# Substitutions in a minibinder against a twin-arginine translocation pathway signal protein

The target was a twin-arginine translocation pathway signal protein from Sphingomonadales.

Target sequence: MPSRRSILLGVAGAGLALAGGGATWRVMRQPGRAIAPWTIDPVAPADPRLNALRYAILAPNPHNRQPWLIHLIGTDSVALSCDLAKRLPETDPFDRQITIGFGTFIELARIAAAEQGYRIEITPFPEGEPQPRLDRRPVALLRFHQDATVRHDPLFAAIVRRHTNRNIYDPAAPTARQLAMVGQHDAQTSADPRLLAGLRTLTVRAMTTETLLHRTYMESVNVMRIGAAEMDATPDGLPVGGPLIEGMHAAGLLDRRQMADPASMPFRMGLKMVQDGCGSVPAIIWITTPGNSRAEQLDAGRRYVRATLRAAALGLAICPMSQALQEYPEMANDFAAIHAMFGLGNGQRLQMLARIGTAAPVLPAPRWPLDNHLV

Starting binder sequence: DIKEYSTDFYLFGKNFRASWKDGVFQVESDDDNADDLSDEDFDFILKVGKVYFNIQLFFEIEKRERERER

Modelled complex:
């Protein structure tokens, strides 16, 4: 295929490779402290709760805010509650996505506990389901029972390999067999070209709406970690890195102020990048519930993380496409459109939607150590 | 001693090549739609291309040094 054009964009004498050379090579480094929690110490803690929870903190969660407050009670119980400062009031105004995140956390805890011969008795929302938002009441009580009959879950081995992958995906879809293995009874899957074409258009529009809306966009900007140094210092939030980004940052071509400014080149670059991600959809996985109770949101989280573990076991990449599922007023038209696209009525709710495919591997997302969540 | 070097990078949904040959540095696009880029876009792409090129060249030099020490 012929190139349509080579266009000479600029001609300059060679920039000296060593101008700012020391700073240049440092932008290729990877975060060390921020990803340490993904390497599990083979010597397990004696306390079965800590043994399970060191895996649970690896759970996917909105904006990677890691909202887990863990209160150890006696020798066998945990009260799990939401750090209210980690909520996303503009993007997730009713705490639906954060509740789904707690469902992912609880399921990882359950899988890890079972590996050590413990069954977790889960009591969701023991003091009632808070509405319209989560509050100080527990999301769940977890009681650990040593139980010789508990079955090991084969997905345990995949926990440390599971990562959200925001890269552009290979256009070739996973096979029908792979999609069936990922979804099973937890999620629906599709590689139907007509559905995917509609979803690409809708999700690009929804992402554009969220990005151009100052209040939702600033919630993302405020928790962006630009480069390995920021990730190591504050190992939560949205990692923004890699050699090009870190080089631009070191050279003064990209910073948080510029990313916040819709008139800036870094803003335009970031917008295009997330739009292209939403357009890169070789297949999808989605999860619905009959209604939208807190219990249903926790169940959607359990189902989602199990599907992501199966994707990891098959070497498949997965990334949420959640923007059209958001409940703030400016999204209302796309919210209605995506529910109609999936034929959802009678109170049914689309809880999770994700693209799935093959892509270049990613570094693990940053995580705080378990101790930072203990209260 | 490197007499020419090039590397590719992706920006604004397009592929670019940053190259140095015969004392000349340039950034090129082989995408049809480069004509929709403003002068400001071109200036930014050139600056980013220089940054990325210098990073990649540094690692190419380091790689060649290791191969010589073998």
């Amino acid at each position: 295929m012929p190139s349509r054009r080579s266009i000479l964009l600029g001609v300059a004498g060679a920039g000296l490779a060593l101008a700012g050379g020391g700073a240049t090579w440092r932008v290729m480094r990877q975060p060390g402290r921020a990803i340490a929690p993904w390497t599990i110490d083979p010597v397990a803690p004696a306390d079965p709760r800590l043994n399970a929870l060191r895996y649970a903190i690896l759970a996917p969660n909105p904006h990677n805010r890691q909202p887990w407050l863990i209160h150890l009670i006696g020798t066998d119980s945990v009260a799990l509650s939401c750090d209210l400062a980690k909520r996303l009031p503009e993007t997730d105004p009713f705490d639906r996505q954060i509740t789904i995140g707690f469902g992912t956390f609880i399921e990882l805890a359950r899988i890890a506990a079972a590996e050590q011969g413990y069954r977790i008795e889960i009591t969701p929302f023991p003091e009632g389901e808070p509405q319209p938002r989560l509050d100080r009441r527990p999301v769940a009580l977890l009681r650990f029972h040593q139980d010789a009959t508990v079955r090991h879950d084969p997905l345990f081995a995949a926990i440390v390999r599971r990562h959200t992958n925001r890269n552009i995906y290979d256009p070739a879809a996973p096979t029908a067999r792979q999609l069936a293995m990922v979804g099973q009874h937890d999620a629906q899957t599709s590689a139907d070209p007509r559905l995917l074409a509609g979803l690409r258009t809708l999700t690009v529009r929804a992402m554009t709406t969220e990005t151009l809306l100052h209040r939702t966009y600033m919630e993302s900007v405020n928790v962006m970690r630009i480069g390995a140094a920021e990730m190591d210092a504050t190992p939560d939030g949205l990692p923004v890195g890699g050699p090009l980004i870190e080089g631009m940052h070191a050279a003064g071509l990209l910073d948080r102020r510029q990313m916040a400014d819709p008139a800036s080149m870094p803003f335009r670059m970031g917008l295009k990048m997330v739009q292209d991600g939403c357009g890169s959809v070789p297949a999808i996985i989605w999860i619905t519930t009959p209604g939208n109770s807190r219990a249903e949101q926790l169940d959607a989280g359990r189902r989602y993380v199990r599907a992501t573990l199966r994707a990891a076991a098959l070497g498949l990449a997965i990334c949420p496409m959640s923007q059209a599922l958001q409940e703030y007023p400016e999204m209302a038209n796309d919210f209605a459109a995506i529910h109609a696209m999936f034929g959802l009525g009678n109170g049914q709710r689309l809880q999770m939607l994700a693209r799935i495919g093959t892509a270049a591997p990613v570094l693990p997302a940053p995580r705080w150590p378990l101790d930072n969540h203990l209260v | 001693d490197i007499k020419e070097y090039s590397t590719d990078f992706y920006l604004f949904g397009k592929n670019f090549r940053a190259s140095w040959k015969d004392g000349v540095f340039q950034v090129e696009s082989d995408d049809d739609n480069a004509d929709d880029l403003s002068d400001e876009d071109f200036d930014f792409i050139l600056k980013v291309g220089k940054v990325y090129f210098n990073i990649q060249l540094f690692f190419e030099i380091e790689k060649r040094e290791r191969e010589r020490e073998r």

All structures and effects on binding were predicted by computation, and none was measured in an experiment.

1. The first design changed W to F at position 20, in the binder's second strand, where the tryptophan had no consistent contact with the target. It ranked about level with the starting sequence, which remained the reference, the best design so far and the basis for the next. The phenylalanine lay against target L16, but this hydrophobic contact brought no evident advantage.

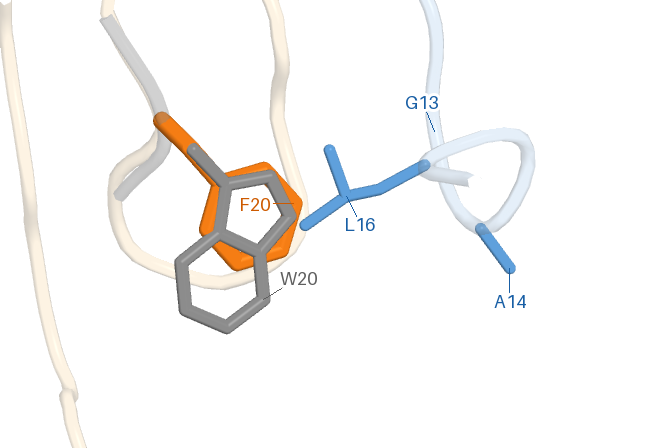
W to F at binder position 20, with the old side chain in gray, the new one in orange and target G13, A14 and L16 in blue. Only one of the repeated predictions is pictured each time, with dashes for its possible hydrogen bonds; the text follows the consensus of the predictions, so the two can differ.

2. In the third strand, Q to G at position 26 removed the side chain of a residue that grazed target L8 and G10. Predicted binding was essentially unchanged. The glycine made only marginal contact with target L8 and L9, and the glutamine had probably contributed little.

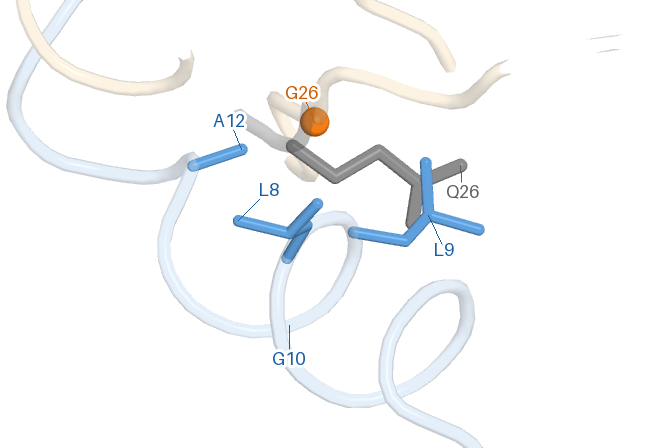
Q to G at position 26, with target L8, L9, G10 and A12.

3. The substitution F to P at position 12 altered a binder loop whose aromatic ring rested on M265, R268 and M269 of a target helix. By the model, this design was about as likely to bind as the reference. Proline kept target M269 and met K272 and M273 further along, while binder V48 lost target L244. The ring seemed dispensable, perhaps because one set of contacts made up for another.

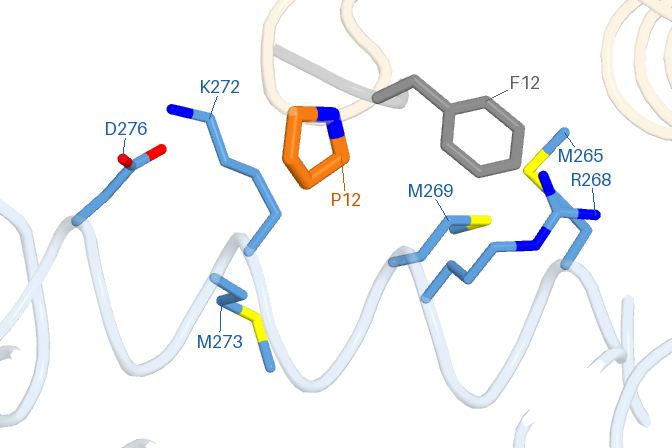
F to P at position 12, with target M265, R268, M269, K272, M273 and D276.

4. Back in the third strand, E to F at position 28 replaced a glutamate that skimmed target S6, I7 and L8. The ranking hardly moved. The phenylalanine sat more firmly against target S6 and L8, which suggested that closer packing on this N-terminal stretch was worth little by itself.

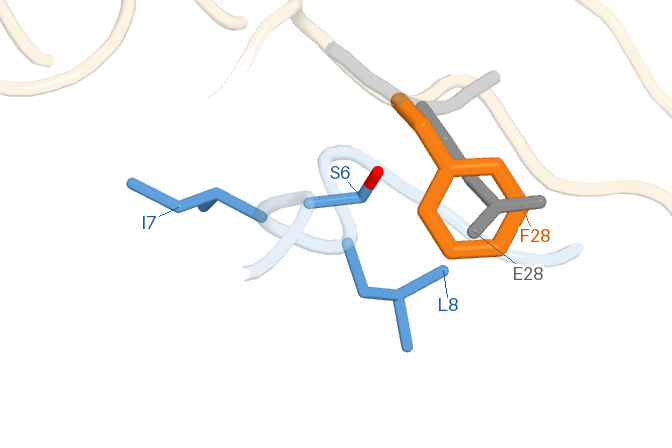
E to F at position 28, beside target S6, I7 and L8.

5. On the binder's helix, K to V at position 47 exchanged a lysine that leaned on target L253. The substitution was predicted to impair binding and was dropped. Valine still reached L253, and binder V51 gained target A251, so the contacts did not explain the decline. A β-branched residue may have suited the helix less well, or the lysine's charge may have mattered.

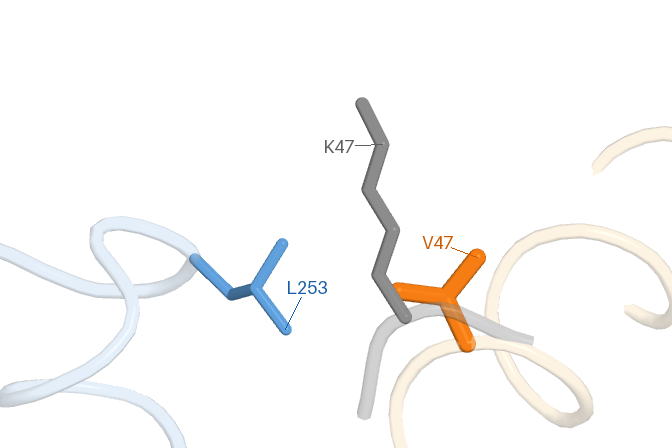
K to V at position 47, with target L253.

6. The next design carried D to H at position 32, a loop site in glancing contact with target R4. It ranked neither higher nor lower to any clear degree. The binder settled differently on the target, with the histidine just brushing target P2 and S3. Neither side chain appeared to anchor this loop.

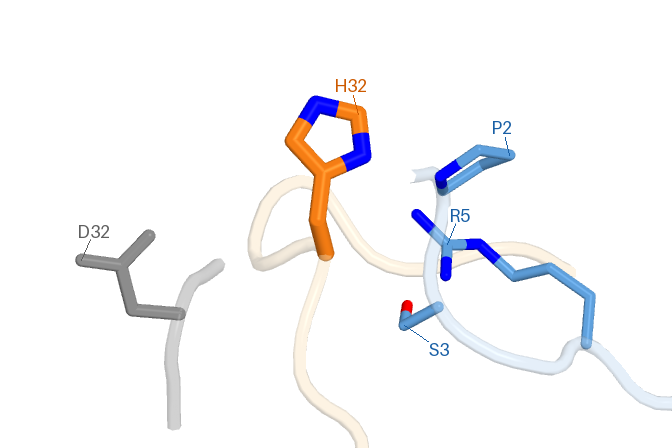
D to H at position 32, with the old binder laid onto the new pose and target P2, S3 and R5 drawn.

7. With Q to Y at position 26, a large ring replaced the third-strand glutamine at the fringe of target L8 and G10. The model found binding about as likely as before, although the tyrosine lay against target I7. Since glycine, glutamine and tyrosine all fared alike, this position was apparently indifferent to side-chain size.

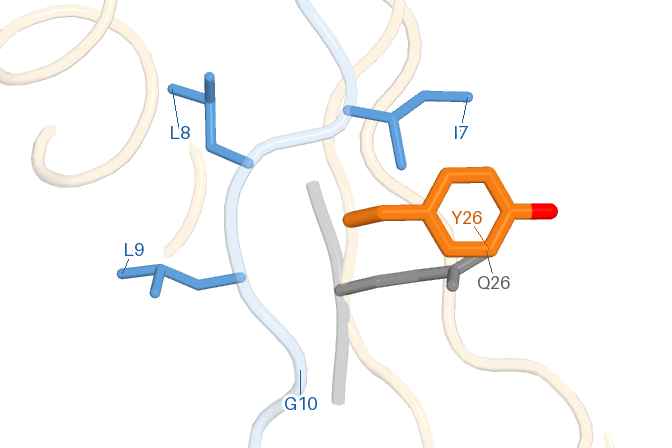
Q to Y at position 26, with target I7, L8, L9 and G10.

8. Further along that strand, S to W at position 29 enlarged a residue that only lightly met target R5 and S6. The design ranked about the same, and the starting sequence was still the reference. Tryptophan pressed against both residues and the binder moved, bringing its F25 onto target L9 and its L46 onto target I7. Once more, added contact with the target's N-terminal stretch gave no predicted benefit.

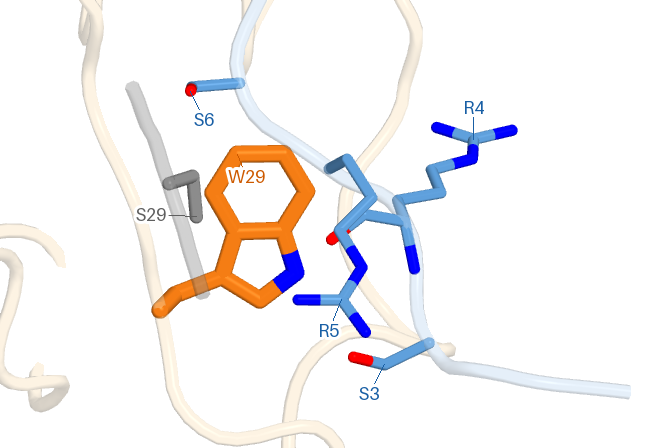
S to W at position 29, alongside target S3, R4, R5 and S6.

9. The substitution F to L at position 12 put an aliphatic side chain in place of the loop's ring on target M265, R268 and M269. This design ranked higher and became the reference. Leucine touched the same three residues, and binder V48 lost target L244, as it had with proline, so the contacts alone did not account for the gain. Leucine may have fitted between the flexible methionines and the arginine's stem better than either a broad, rigid ring or a short proline.

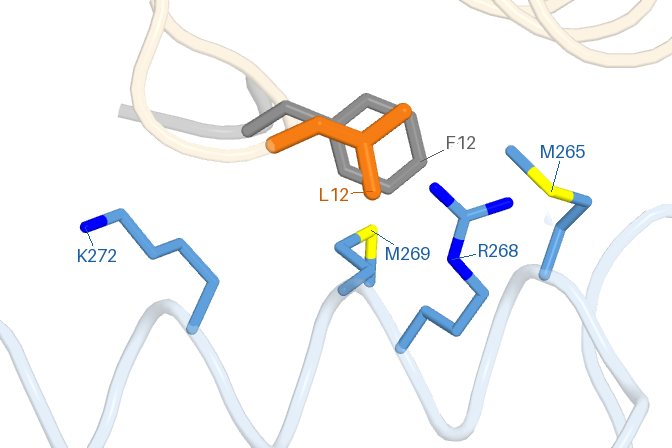
F to L at position 12, with target M265, R268, M269 and K272.

10. On that background, D to E at position 41 lengthened a helix residue that contacted target M265 and formed a salt bridge with target R268. The substitution was predicted to improve binding and joined L12 in the reference. Glutamate preserved both interactions while the binder repositioned, bringing its E40 against target M265 and its F44 against target M269. The extra methylene plausibly let the salt bridge hold while the helix seated itself better on the methionines.

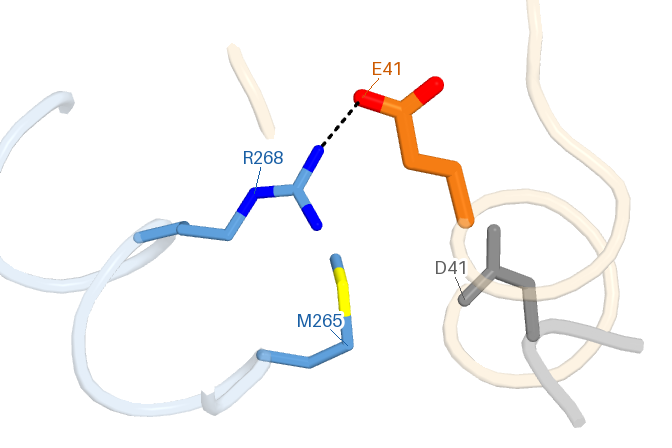
D to E at position 41, with target M265 and R268.

11. Later in the helix, N to K at position 54 replaced an asparagine that lay against target L18 in the current reference. There was no appreciable change in rank, and the substitution was not kept. Lysine contacted target L16 instead, as did binder F53, and binder Q26 picked up target L8. These rearrangements again involved the target's N-terminal region, where different packings seemed nearly equivalent.

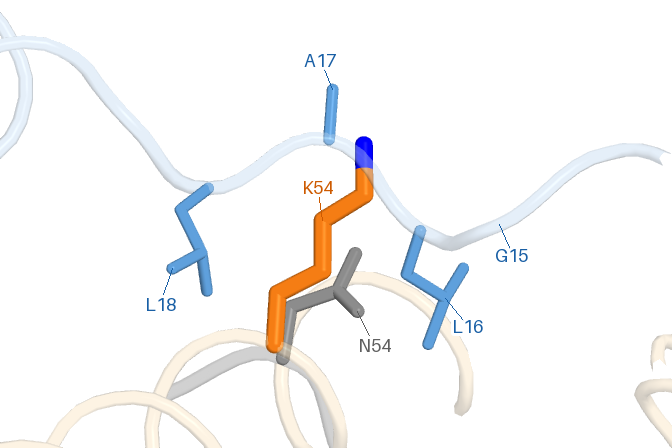
N to K at position 54, with target G15, L16, A17 and L18.

12. Another helix substitution, L to M at position 46, changed a residue with no persistent partner on the target. Binding was about equally likely by the model, so the reference stood. Methionine reached target I7 and L9, and binder F59 gained target P243. Any benefit may have been offset by the cost of ordering a more flexible side chain.

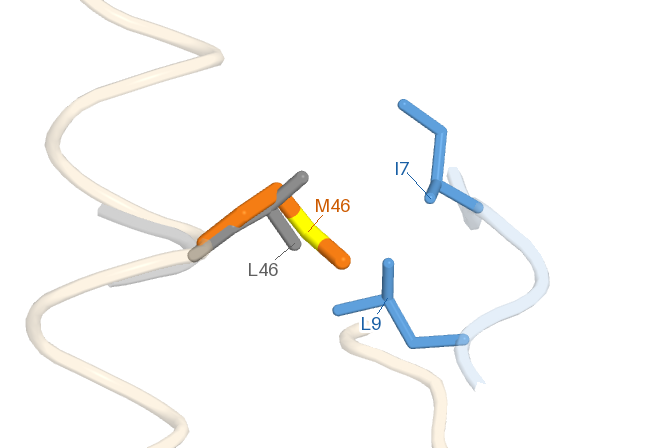
L to M at position 46, near target I7 and L9.

13. In the binder loop, L to R at position 12 exchanged the leucine resting on target M265, R268 and M269. The design ranked far worse and was set aside. The model could not place the binder with confidence, so there were no new contacts to interpret. The likely trouble was a positive charge introduced beside target R268 and against two nonpolar methionines, at a site that had accepted three different nonpolar residues.

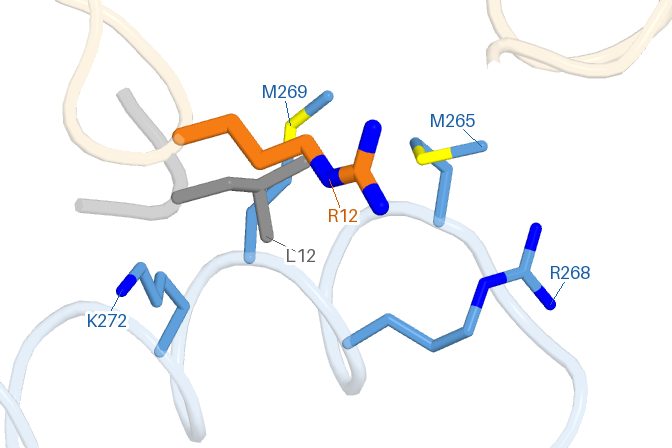
L to R at position 12, with target M265, R268, M269 and K272.

14. The substitution F to V at position 25 shrank a third-strand residue in faint contact with target L8, L9 and G10. By the model, this design was less likely to bind, and phenylalanine was retained. The valine formed a main-chain hydrogen bond with the backbone of target G10, but such a bond does not require a particular side chain. The contacts left the decline unexplained, though the larger ring may have supported the binder's own core.

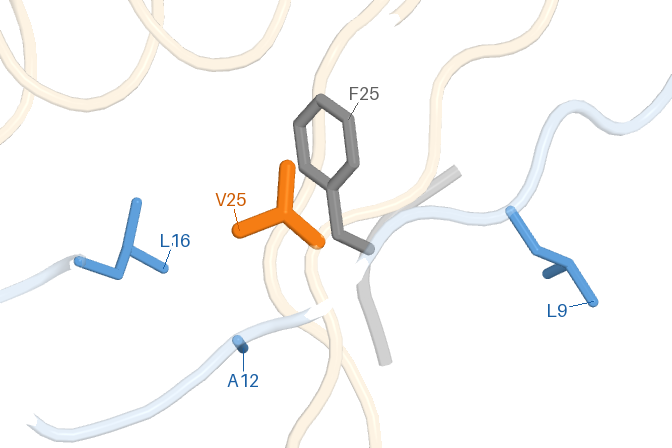
F to V at position 25, with target L9, A12 and L16.

15. In the loop after the third strand, D to L at position 30 replaced an aspartate that made no lasting contact with the target. The design ranked better and became the reference, now carrying L12, L30 and E41. Leucine found no regular partner on the target either, so the effect was presumably indirect, perhaps through the loop's conformation or the removal of a charge from a very acidic stretch of the binder.

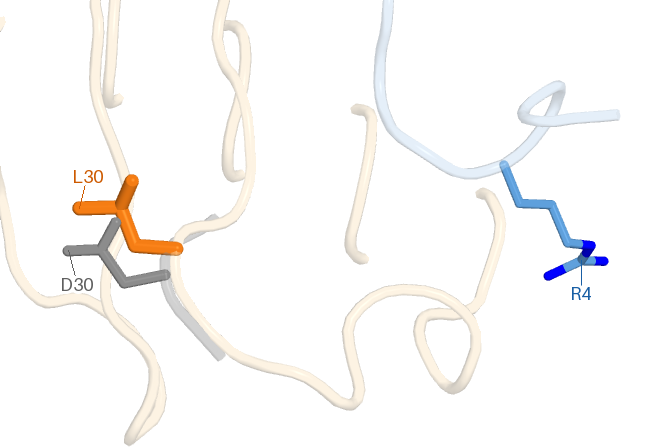
D to L at position 30, with target R4.

16. The substitution K to V at position 47 was made on this newer reference, in which the helix lysine still lay on target L253. It ranked far lower and was not kept. Valine held on to L253, but the binder changed its placement. Its E40 formed a salt bridge with target R268, its V48 met target L244 and its I55 met target W25, while its F58 came away from target T24 and M28. That loss may have outweighed the gains, although the decline on both backgrounds pointed to a shared cause, such as valine's poor helix propensity or the missing charge.

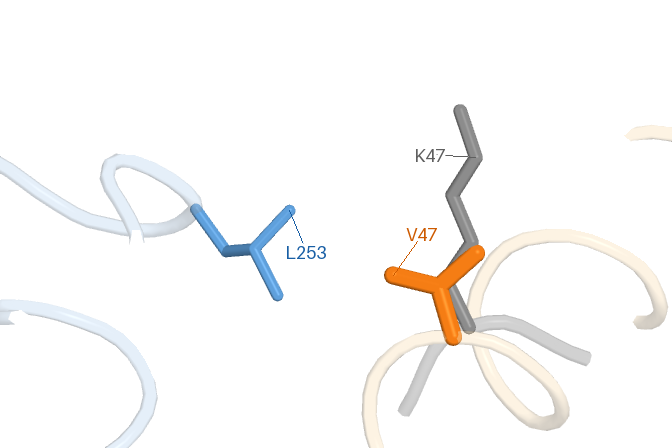
K to V at position 47, shown beside target L253.

The best overall was design 15, which combined F to L at position 12, D to L at position 30 and D to E at position 41. It ranked far higher than the starting sequence, and its interface was predicted with confidence.

Final binder sequence: DIKEYSTDFYLLGKNFRASWKDGVFQVESLDDNADDLSDEEFDFILKVGKVYFNIQLFFEIEKRERERER

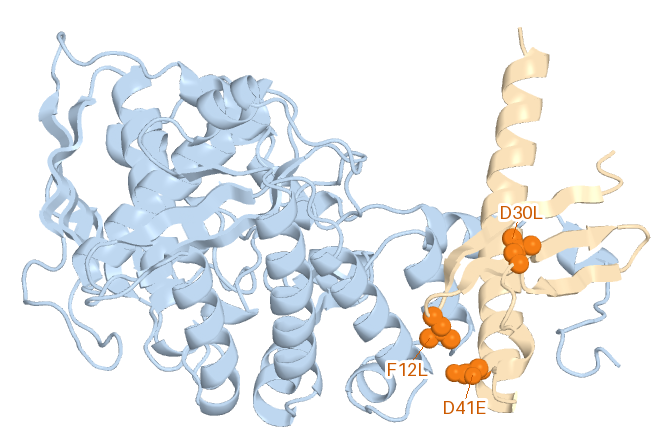
The whole final complex, with the target in pale blue, the binder in pale orange and the side chains that differ from the start as orange spheres.

Taken together, the predictions favored nonpolar side chains on the target's helical patch at M265 and M269, with an acidic partner for the neighboring R268. In the final model, binder L11, L12 and F44 covered the methionines, E40 lay against target M265, and E41 made the salt bridge. Leucine was the best residue tried at position 12, and glutamate outranked aspartate at position 41. Nearby, binder Y10 hydrogen-bonded to target D276.

The binder's helix extended this largely hydrophobic surface, placing F44 and V48 on target M248, K47 on target L253, V51 on target G247, Y52 on target L244, I55 on target P243, and F58 and F59 on target M28. Of these positions only 47 was varied, so the case for the others rested on modelled contacts alone. At the target's N-terminal stretch, binder L46 touched L8, and binder F25 lay against G10 and shared a backbone hydrogen bond with it.

The predictions also favored keeping lysine at binder position 47 and phenylalanine at 25, and preferred leucine to aspartate at 30 despite its lack of a consistent target contact. They argued against arginine at position 12 and valine at 25 or 47, and gave no reward for simply adding aromatic bulk against the target's N-terminal stretch at positions 26, 28 or 29.